# Designing an antibody against a charged helical surface

Aspartate, lysine and glutamine are comfortable in water, so a binder that covers them must replace the interactions it takes away. That is the problem posed by this site on a CsbD-like protein from Halanaerobium, a largely helical surface with a few hydrophobic side chains among many polar ones.

Target sequence: MDKQQLKSDWDDLKDSVQQKWDELTDQDFSEIKGDKDKLISHIQDKYQQSKEKATQEVNKWLAKFDK

Starting antibody Fv: VH: QVQLVQSGAEVKKPGSSVKVSCKASGGSFSSNSAGWVRQAPGQGLEWMGVIIRIRGAIDYPQRFQGRVTITADESTATAYMELRSLRSDDTAVYYCARVVPQEDGGFALLYWGQGTLVTVSS VL: DIQMTQSPSSLSASVGDRVTITCRASDMVRSALNWYQHKPGEAPKLLIYSASKLQTGVPSRFSGSGSGTDFTLTINNLQPEDFATYYCQQTATTISSFGGGTKVEIK

A model of the two together, with the target as the first chain:
């Protein structure tokens, strides 16, 4: 799933994102608004992960929703 | 924080149709991602169908084929379930629920409406 | 279509008990299996999704296990608010289905 798809499908996926990353709050989601780079940075912050690791986890997870 | 509010109870005659609405309030509900479940008196939960926009699939159980239509209006954040050619055994409480896609290819029903009683009698 | 056989259909238990409820699918479901709690006059509530994942806000005394065709919901240390009917749901195919339900009653 690319950046454009995530942005357009955000309202369909944000509850799934919260189930995967349950430390993300409603405030986090209001700031992310389907922006993939913001999603990655909020995950880095809440889970104290490197940008590289958070990027890998997000890409791996989003690939499961392709098609 | 997401609340689904369904239309009120209805009394219908056999052969007629019913259209139940399900409106999201609070949070966001911009998709055609509503599942529909009913429960007849003394019975368990029965699946009726879903629209999952991200996966693009709509299949209805055989007992509802040709009789049920599930739609949504994103501009009003409202989903609809229409059941046609009503029979007395369609008497039930009808629920809508917000569908949450899962990474295993399935889904779950996270937020539920309050239910709509539809009574079919002559 | 996949048929879900849920057992028992009812059971009686006391506060503090450990109860188990099972669902068996007529065909492969893998992990696409959810559990719901339903009380009269209320909407159903999601407890467990993807066979074993606990929904946010659900007490940890609830747990799910199993994969493939055989699944179990376990309630440890049963509480007064847990007396309800429980349903499994498979979402592995384009046509979902529920088990027949298990009514958990106070002894």
């Amino acid at each position: 799933m690319d950046k454009q798809q995530l942005k357009s499908d955000w309202d369909d996926l944000k509850d799934s994102v919260q189930q995967k990353w349950d430390e993300l709050t409603d405030q986090d989601f209001s700031e992310i608004k389907g922006d993939k780079d913001k999603l990655i940075s909020h995950i880095q912050d809440k889970y104290q992960q490197s940008k590289e690791k958070a990027t890998q986890e997000v890409n791996k997870w989003l690939a499961k929703f392709d098609k | 924080q997401v609340q689904l509010v369904q239309s009120g109870a209805e009394v219908k005659k056999p052969g007629s149709s019913v259209k139940v609405s399900c409106k999201a309030s609070g949070g966001s509900f911009s998709s055609n991602s509503a599942g529909w479940v009913r429960q007849a008196p003394g019975q368990g939960l029965e699946w009726m169908g879903v629209i999952i926009r991200i996966r693009g699939a709509i299949d209805y159980p055989q007992r509802f084929q040709g009789r049920v239509t599930i739609t949504a209006d994103e501009s009003t954040a409202t989903a609809y379930m229409e059941l046609r050619s009503l029979r007395s055994d369609d008497t039930a409480v009808y629920y809508c629920a917000r569908v949450v896609p899962q990474e295993d290819g399935g889904f779950a029903l996270l937020y539920w409406g309050q239910g709509t009683l539809v009574t079919v009698s002559s | 279509d996949i048929q879900m056989t849920q057992s028992p259909s009812s059971l009686s238990a006391s506060v503090g008990d450990r109860v188990t409820i099972t669902c068996r699918a007529s065909d492969m479901v893998r992990s696409a299996l959810n559990w719901y709690q339903h009380k009269p006059g209320e909407a159903p509530k999601l407890l467990i999704y993807s066979a074993s994942k606990l929904q946010t806000g659900v007490p940890s005394r609830f747990s799910g296990s199993g994969s493939g065709t055989d699944f179990t919901l376990t309630i440890n240390n049963l509480q007064p608010e847990d007396f309800a009917t429980y349903y499994c749901q498979q979402t592995a195919t384009t046509i979902s289905s529920f088990g027949g339900g298990t009514k958990v009653e106070i002894k």

All structures and binding effects described here are computed, and none has been measured. Residues are numbered sequentially along each chain, without an antibody numbering scheme, and binder residues are marked heavy or light. Each round is compared with the working design, the best so far, which stays in place unless edits are carried forward.

## Around target Asp15 and Gln19

Round 1. What does light Y49M do?

Prediction: Binding is much weaker. Light Tyr49, a framework residue, rests against target Gln19, whereas the methionine variant cannot be placed reliably on the target. A flat ring may support the glutamine better than a flexible chain does.

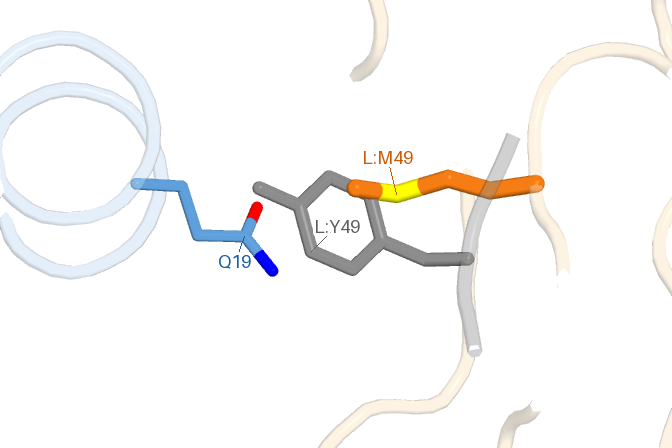
Light Y49M beside target Gln19, with the old side chain gray, the new one orange and the target's residues blue. Here and below, any dashes link polar atoms that lie close in one sampled model; only those that persist from model to model count as bonds in the text.

Round 2. How does heavy R98V fare?

Prediction: The edit is strongly deleterious. Heavy Arg98, in CDR-H3, forms a salt bridge with target Asp15 and a hydrogen bond to the backbone of target Asp11. Valine's short hydrocarbon side chain can do neither, which probably explains why no dependable complex emerges.

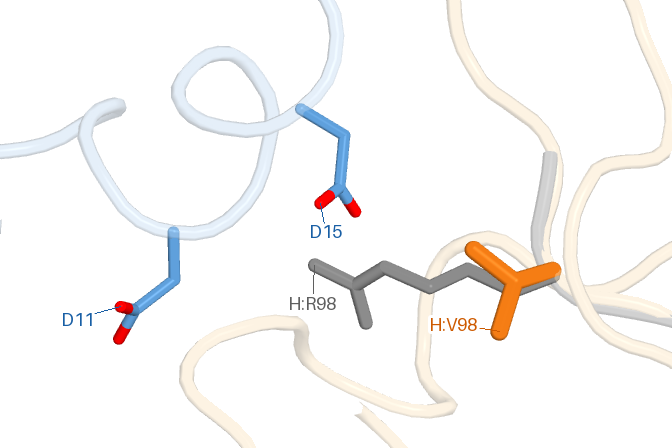
Heavy R98V with target Asp11 and Asp15.

## Along the target's aspartates and Gln19

Round 3. What follows from heavy S31R with heavy Q102N?

Prediction: Binding is essentially unchanged. Heavy Ser31 in CDR-H1 has no consistent partner, while arginine there pairs with target Asp9 and lies against target Asp12. In CDR-H3, shortening heavy Gln102 trades its hydrogen bond to target Gln19 for glancing contact with Gln19 and Phe65. Heavy Glu103 also gains contact with target Trp61. Gains and losses may cancel, but the edits are not tested separately.

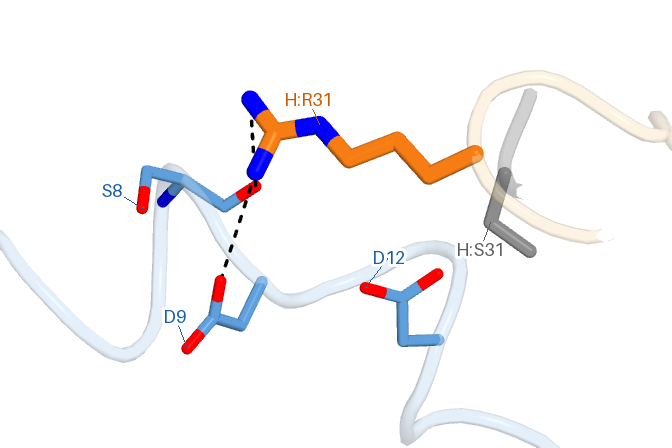
Heavy S31R near target Ser8, Asp9 and Asp12.

Round 4. What is the effect of heavy R98F?

Prediction: Binding is greatly reduced, and the model finds no reliable arrangement. Phenylalanine is bulky but offers neither a charge for target Asp15 nor a side-chain donor for the Asp11 backbone. Size alone seems insufficient here.

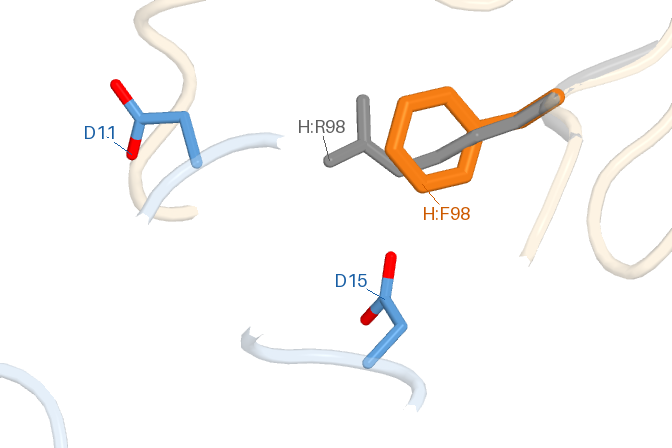
Heavy R98F with target Asp11 and Asp15.

Round 5. How do heavy S30R and heavy L110Q perform together?

Prediction: The pair is neutral. Arginine at heavy 30, in CDR-H1, leans on target Asp11 as serine does, without forming a salt bridge. Heavy Leu110 in CDR-H3 sits against target Asp15, while glutamine only grazes Asp15 and Gln19. The hydrogen bond from light Gln55 to target Gln19 also disappears. Placing opposite charges close together does not guarantee that they pair.

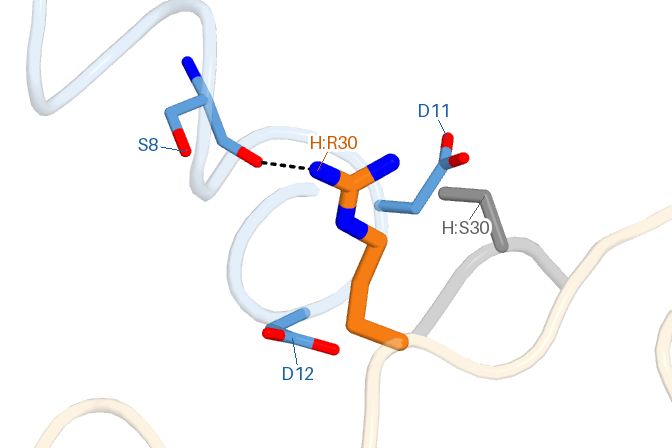
Heavy S30R near target Ser8, Asp11 and Asp12.

Round 6. What happens with heavy V100L?

Prediction: Binding is weaker. Heavy Val100 in CDR-H3 fits against target Asp15 and Ser16, and leucine keeps only the Asp15 contact. Both are hydrophobic, so shape is the likely difference: valine branches nearer the backbone and may sit more snugly on the helix.

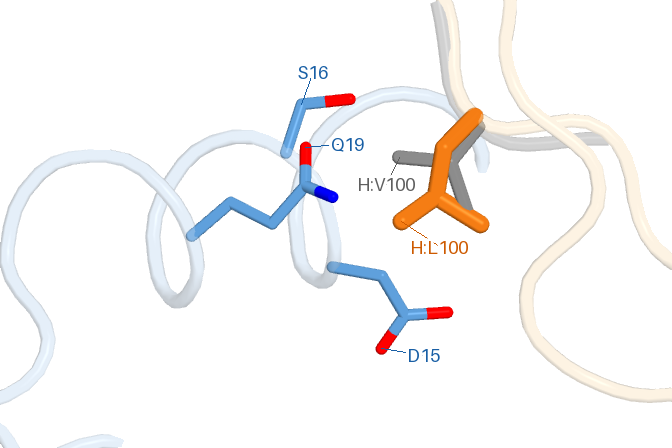
Heavy V100L beside target Asp15, Ser16 and Gln19.

## CDR-H2 and the rest of the binding face

Round 7. What comes of heavy R53N with light Y49L?

Prediction: Together they are strongly deleterious, leaving the binding mode uncertain. Heavy Arg53 in CDR-H2 forms salt bridges with target Asp9 and Asp12, which neutral asparagine cannot reproduce. Leucine also removes the light-chain ring beside target Gln19. Either loss could be responsible.

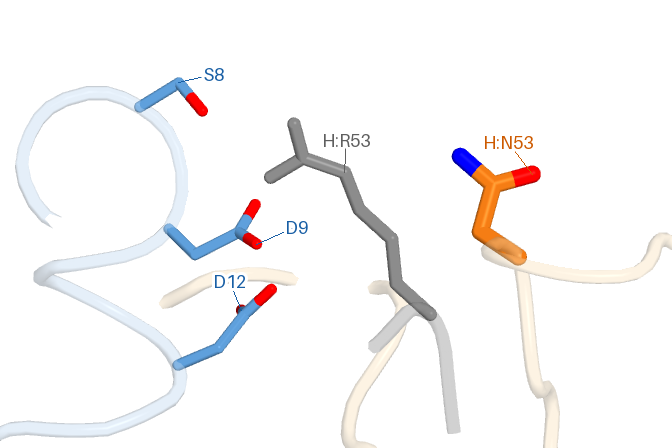
Heavy R53N near target Ser8, Asp9 and Asp12.

Round 8. What does heavy R98Q do?

Prediction: Binding is far weaker, with no well-defined complex. Glutamine can donate hydrogen bonds, but it is shorter than arginine and uncharged. Taken with valine and phenylalanine, this suggests that target Asp11 and Asp15 call for arginine's combination of reach, donors and positive charge.

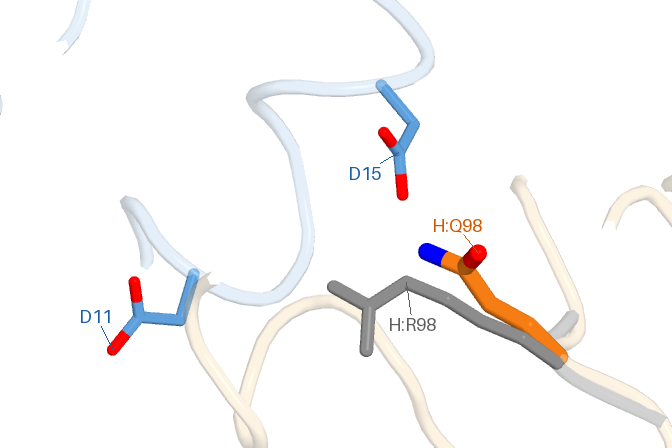
Heavy R98Q with target Asp11 and Asp15.

Round 9. How does light Y49E fare?

Prediction: Binding drops sharply, and the antibody has no settled position. Glutamate brings negative charge toward an acidic surface, but neutral methionine also does badly. The simpler inference is that both lack tyrosine's ring against target Gln19.

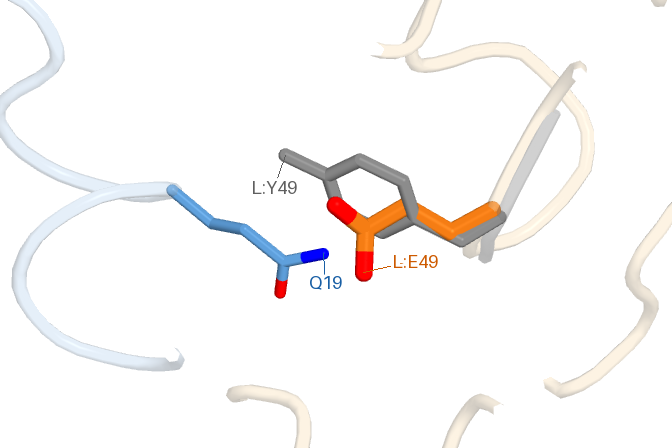
Light Y49E beside target Gln19.

Round 10. What is the effect of heavy I54R?

Prediction: The edit is neutral. Heavy Ile54 in CDR-H2 makes hydrophobic contact with target Leu13, and arginine exchanges this for a salt bridge with target Asp9. The new interaction apparently just offsets the old one.

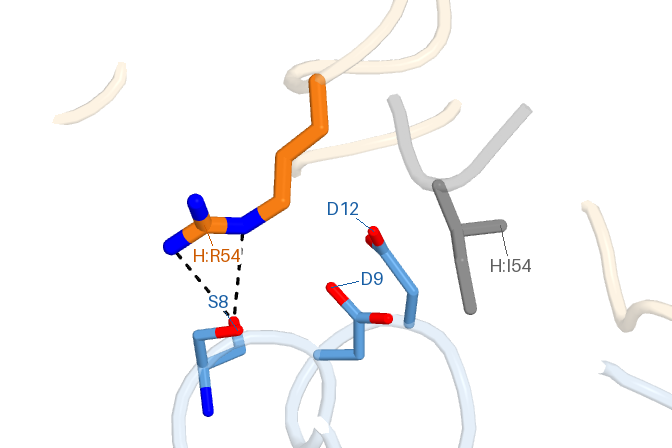
Heavy I54R near target Ser8, Asp9 and Asp12.

Round 11. What follows from heavy R53G with heavy Y111F?

Prediction: Binding is greatly reduced, and no trustworthy complex results. Glycine removes the side chain that pairs with target Asp9 and Asp12. Phenylalanine removes the hydroxyl of heavy Tyr111, a CDR-H3 residue that only brushes target Asp15. The arginine is the likelier cause, although it is never changed alone.

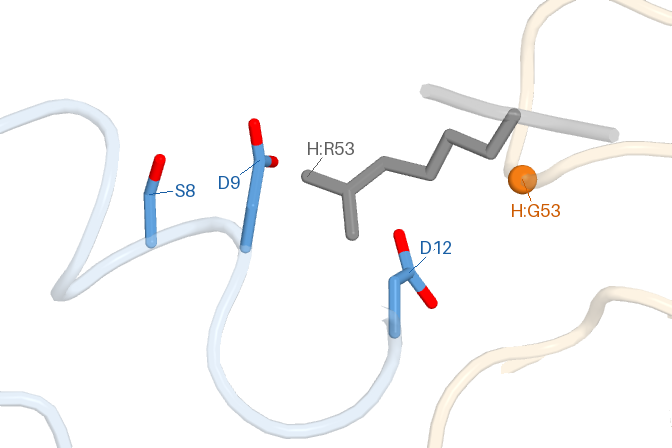
Heavy R53G near target Ser8, Asp9 and Asp12.

## Across the heavy-chain loops

Round 12. How do heavy N32S and heavy A108S perform together?

Prediction: Binding is much stronger, and both edits are carried forward. Heavy position 32, in CDR-H1, has no regular target contact before or after. Heavy position 108, in CDR-H3, goes from none to a faint touch on target Gln19. Elsewhere, heavy Glu103 gains a salt bridge with target Lys20 and contact with Trp61, and light Tyr49 gains a hydrogen bond to the target Gln19 backbone. The serines may help the loops settle, but their own contacts do not explain the gain, and neither can be credited alone.

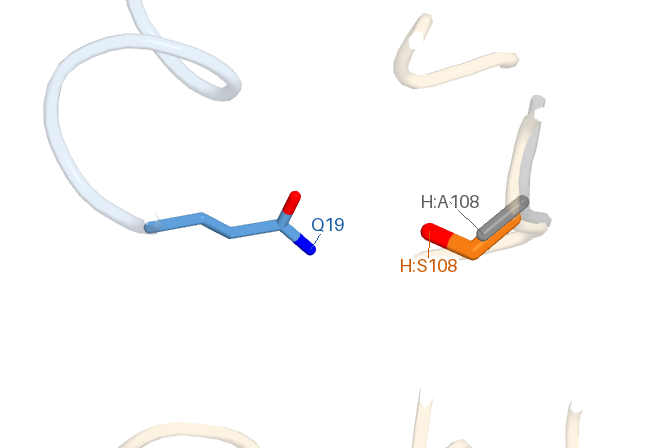
Heavy A108S beside target Gln19.

Round 13. What happens with heavy S28T?

Prediction: Binding stays about the same. In the new working design, heavy Ser28 of CDR-H1 only skims target Asp11 and Lys14, and threonine does likewise, so its extra methyl seems to add little. Heavy Glu103 loses its salt bridge with target Lys20 at no evident cost.

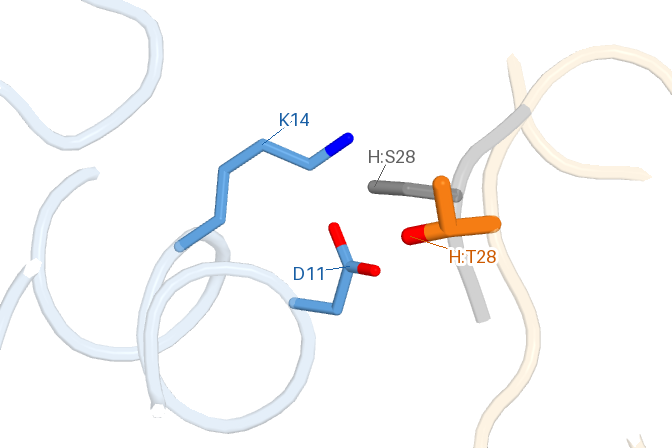
Heavy S28T near target Asp11 and Lys14.

Round 14. What comes of heavy S30N with heavy V100N?

Prediction: The combination is strongly deleterious and yields no reliable placement. Heavy Ser30 is by now only lightly in touch with target Asp11 and Asp12, whereas heavy Val100 nestles against target Asp15 and Ser16. Since leucine also does poorly at heavy 100, losing valine's shape is a plausible cause, though the other edit may contribute.

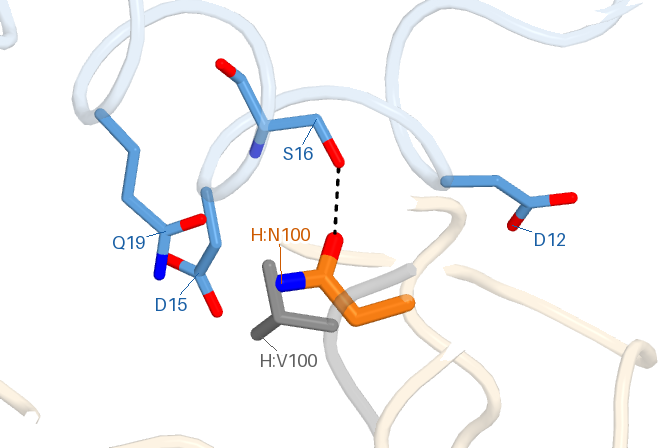
Heavy V100N among target Asp12, Asp15, Ser16 and Gln19.

Round 15. What does heavy I54L do?

Prediction: Binding is reduced. Heavy Ile54 now fits against target Asp9, Asp12 and Leu13. Leucine loses Leu13 and only grazes target Asp9, Asp12 and Lys67, while the bridge from heavy Glu103 to target Lys20 also goes. Moving the branch point seems to spoil the fit without the compensating charge that arginine supplies.

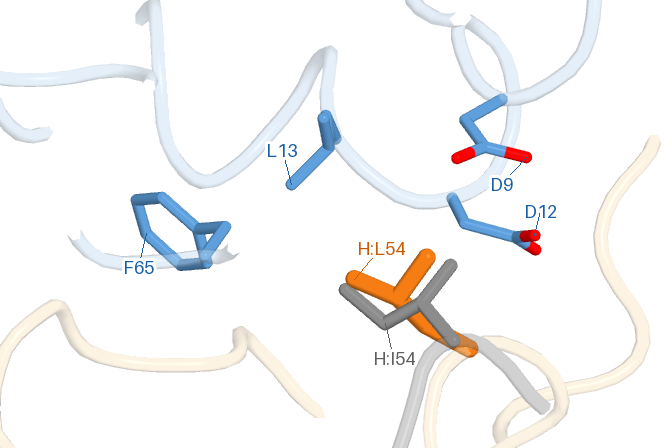
Heavy I54L among target Asp9, Asp12, Leu13 and Phe65.

Round 16. How does heavy P101T with heavy L110V fare?

Prediction: Binding is far weaker, and the complex becomes ill-defined. Heavy Pro101 in CDR-H3 lies against target Phe65, and its backbone hydrogen-bonds to target Ser16. Threonine may loosen the loop that presents these contacts, while valine at heavy 110 has less reach toward target Asp15. Their effects cannot be separated.

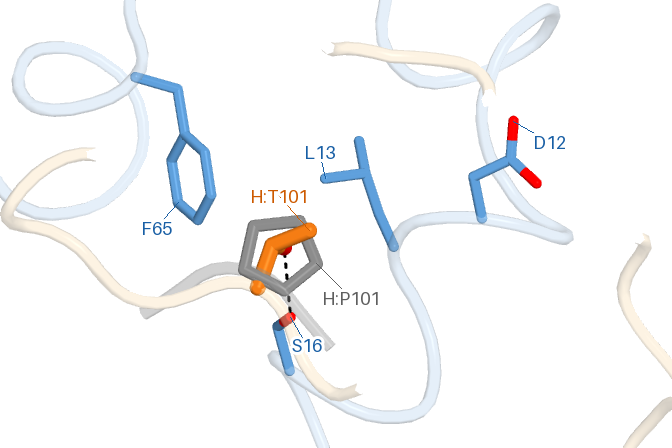
Heavy P101T among target Asp12, Leu13, Ser16 and Phe65.

Round 17. What is the effect of heavy F29Y?

Prediction: The edit is beneficial and is carried forward. Heavy Phe29 in CDR-H1 has no lasting target contact, but tyrosine rests against target Lys14 and Asp15 and hydrogen-bonds to Asp15. Its hydroxyl probably gives the ring a foothold on this polar surface. Heavy Glu103 gains a hydrogen bond to target Trp61 and loses the Lys20 salt bridge, which again appears dispensable.

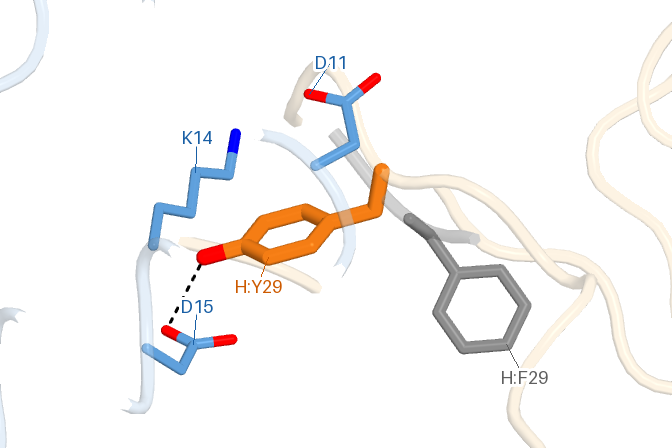
Heavy F29Y near target Asp11, Lys14 and Asp15.

## The whole interface

The best design overall carries heavy F29Y, N32S and A108S. Its predicted binding is much stronger than that of the starting antibody, and its interface is modelled with confidence.

Final sequence: VH: QVQLVQSGAEVKKPGSSVKVSCKASGGSYSSSSAGWVRQAPGQGLEWMGVIIRIRGAIDYPQRFQGRVTITADESTATAYMELRSLRSDDTAVYYCARVVPQEDGGFSLLYWGQGTLVTVSS VL: DIQMTQSPSSLSASVGDRVTITCRASDMVRSALNWYQHKPGEAPKLLIYSASKLQTGVPSRFSGSGSGTDFTLTINNLQPEDFATYYCQQTATTISSFGGGTKVEIK

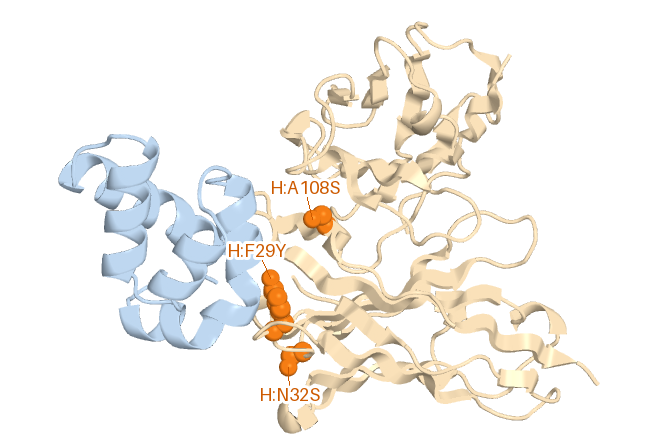
The final complex, with the target pale blue, the binder pale orange and side chains that differ from the start as orange spheres.

The predictions favor well-placed positive charge against the target's aspartates: heavy Arg98 for Asp15 and, on less direct evidence, heavy Arg53 for Asp9 and Asp12. They favor tyrosine at heavy 29 for target Lys14 and Asp15, and at light 49 for target Gln19, which also hydrogen-bonds with heavy Gln102 and light Gln55.

Close fit appears to call for compact, branched heavy Val100 against target Asp15 and Ser16, and heavy Ile54 against target Leu13, although arginine is tolerated at heavy 54. Heavy Pro101 covers target Phe65, while heavy Glu103 pairs with target Lys64 and hydrogen-bonds to Trp61. The serines at heavy 32 and 108 are favored as a pair.

The predictions argue against neutralizing heavy Arg98, removing the ring at light 49, or putting leucine at heavy 54 or 100. Designs with extra arginines at heavy 30, 31 or 54 show no net predicted gain, so this acidic surface seems to reward charge only where the geometry suits it.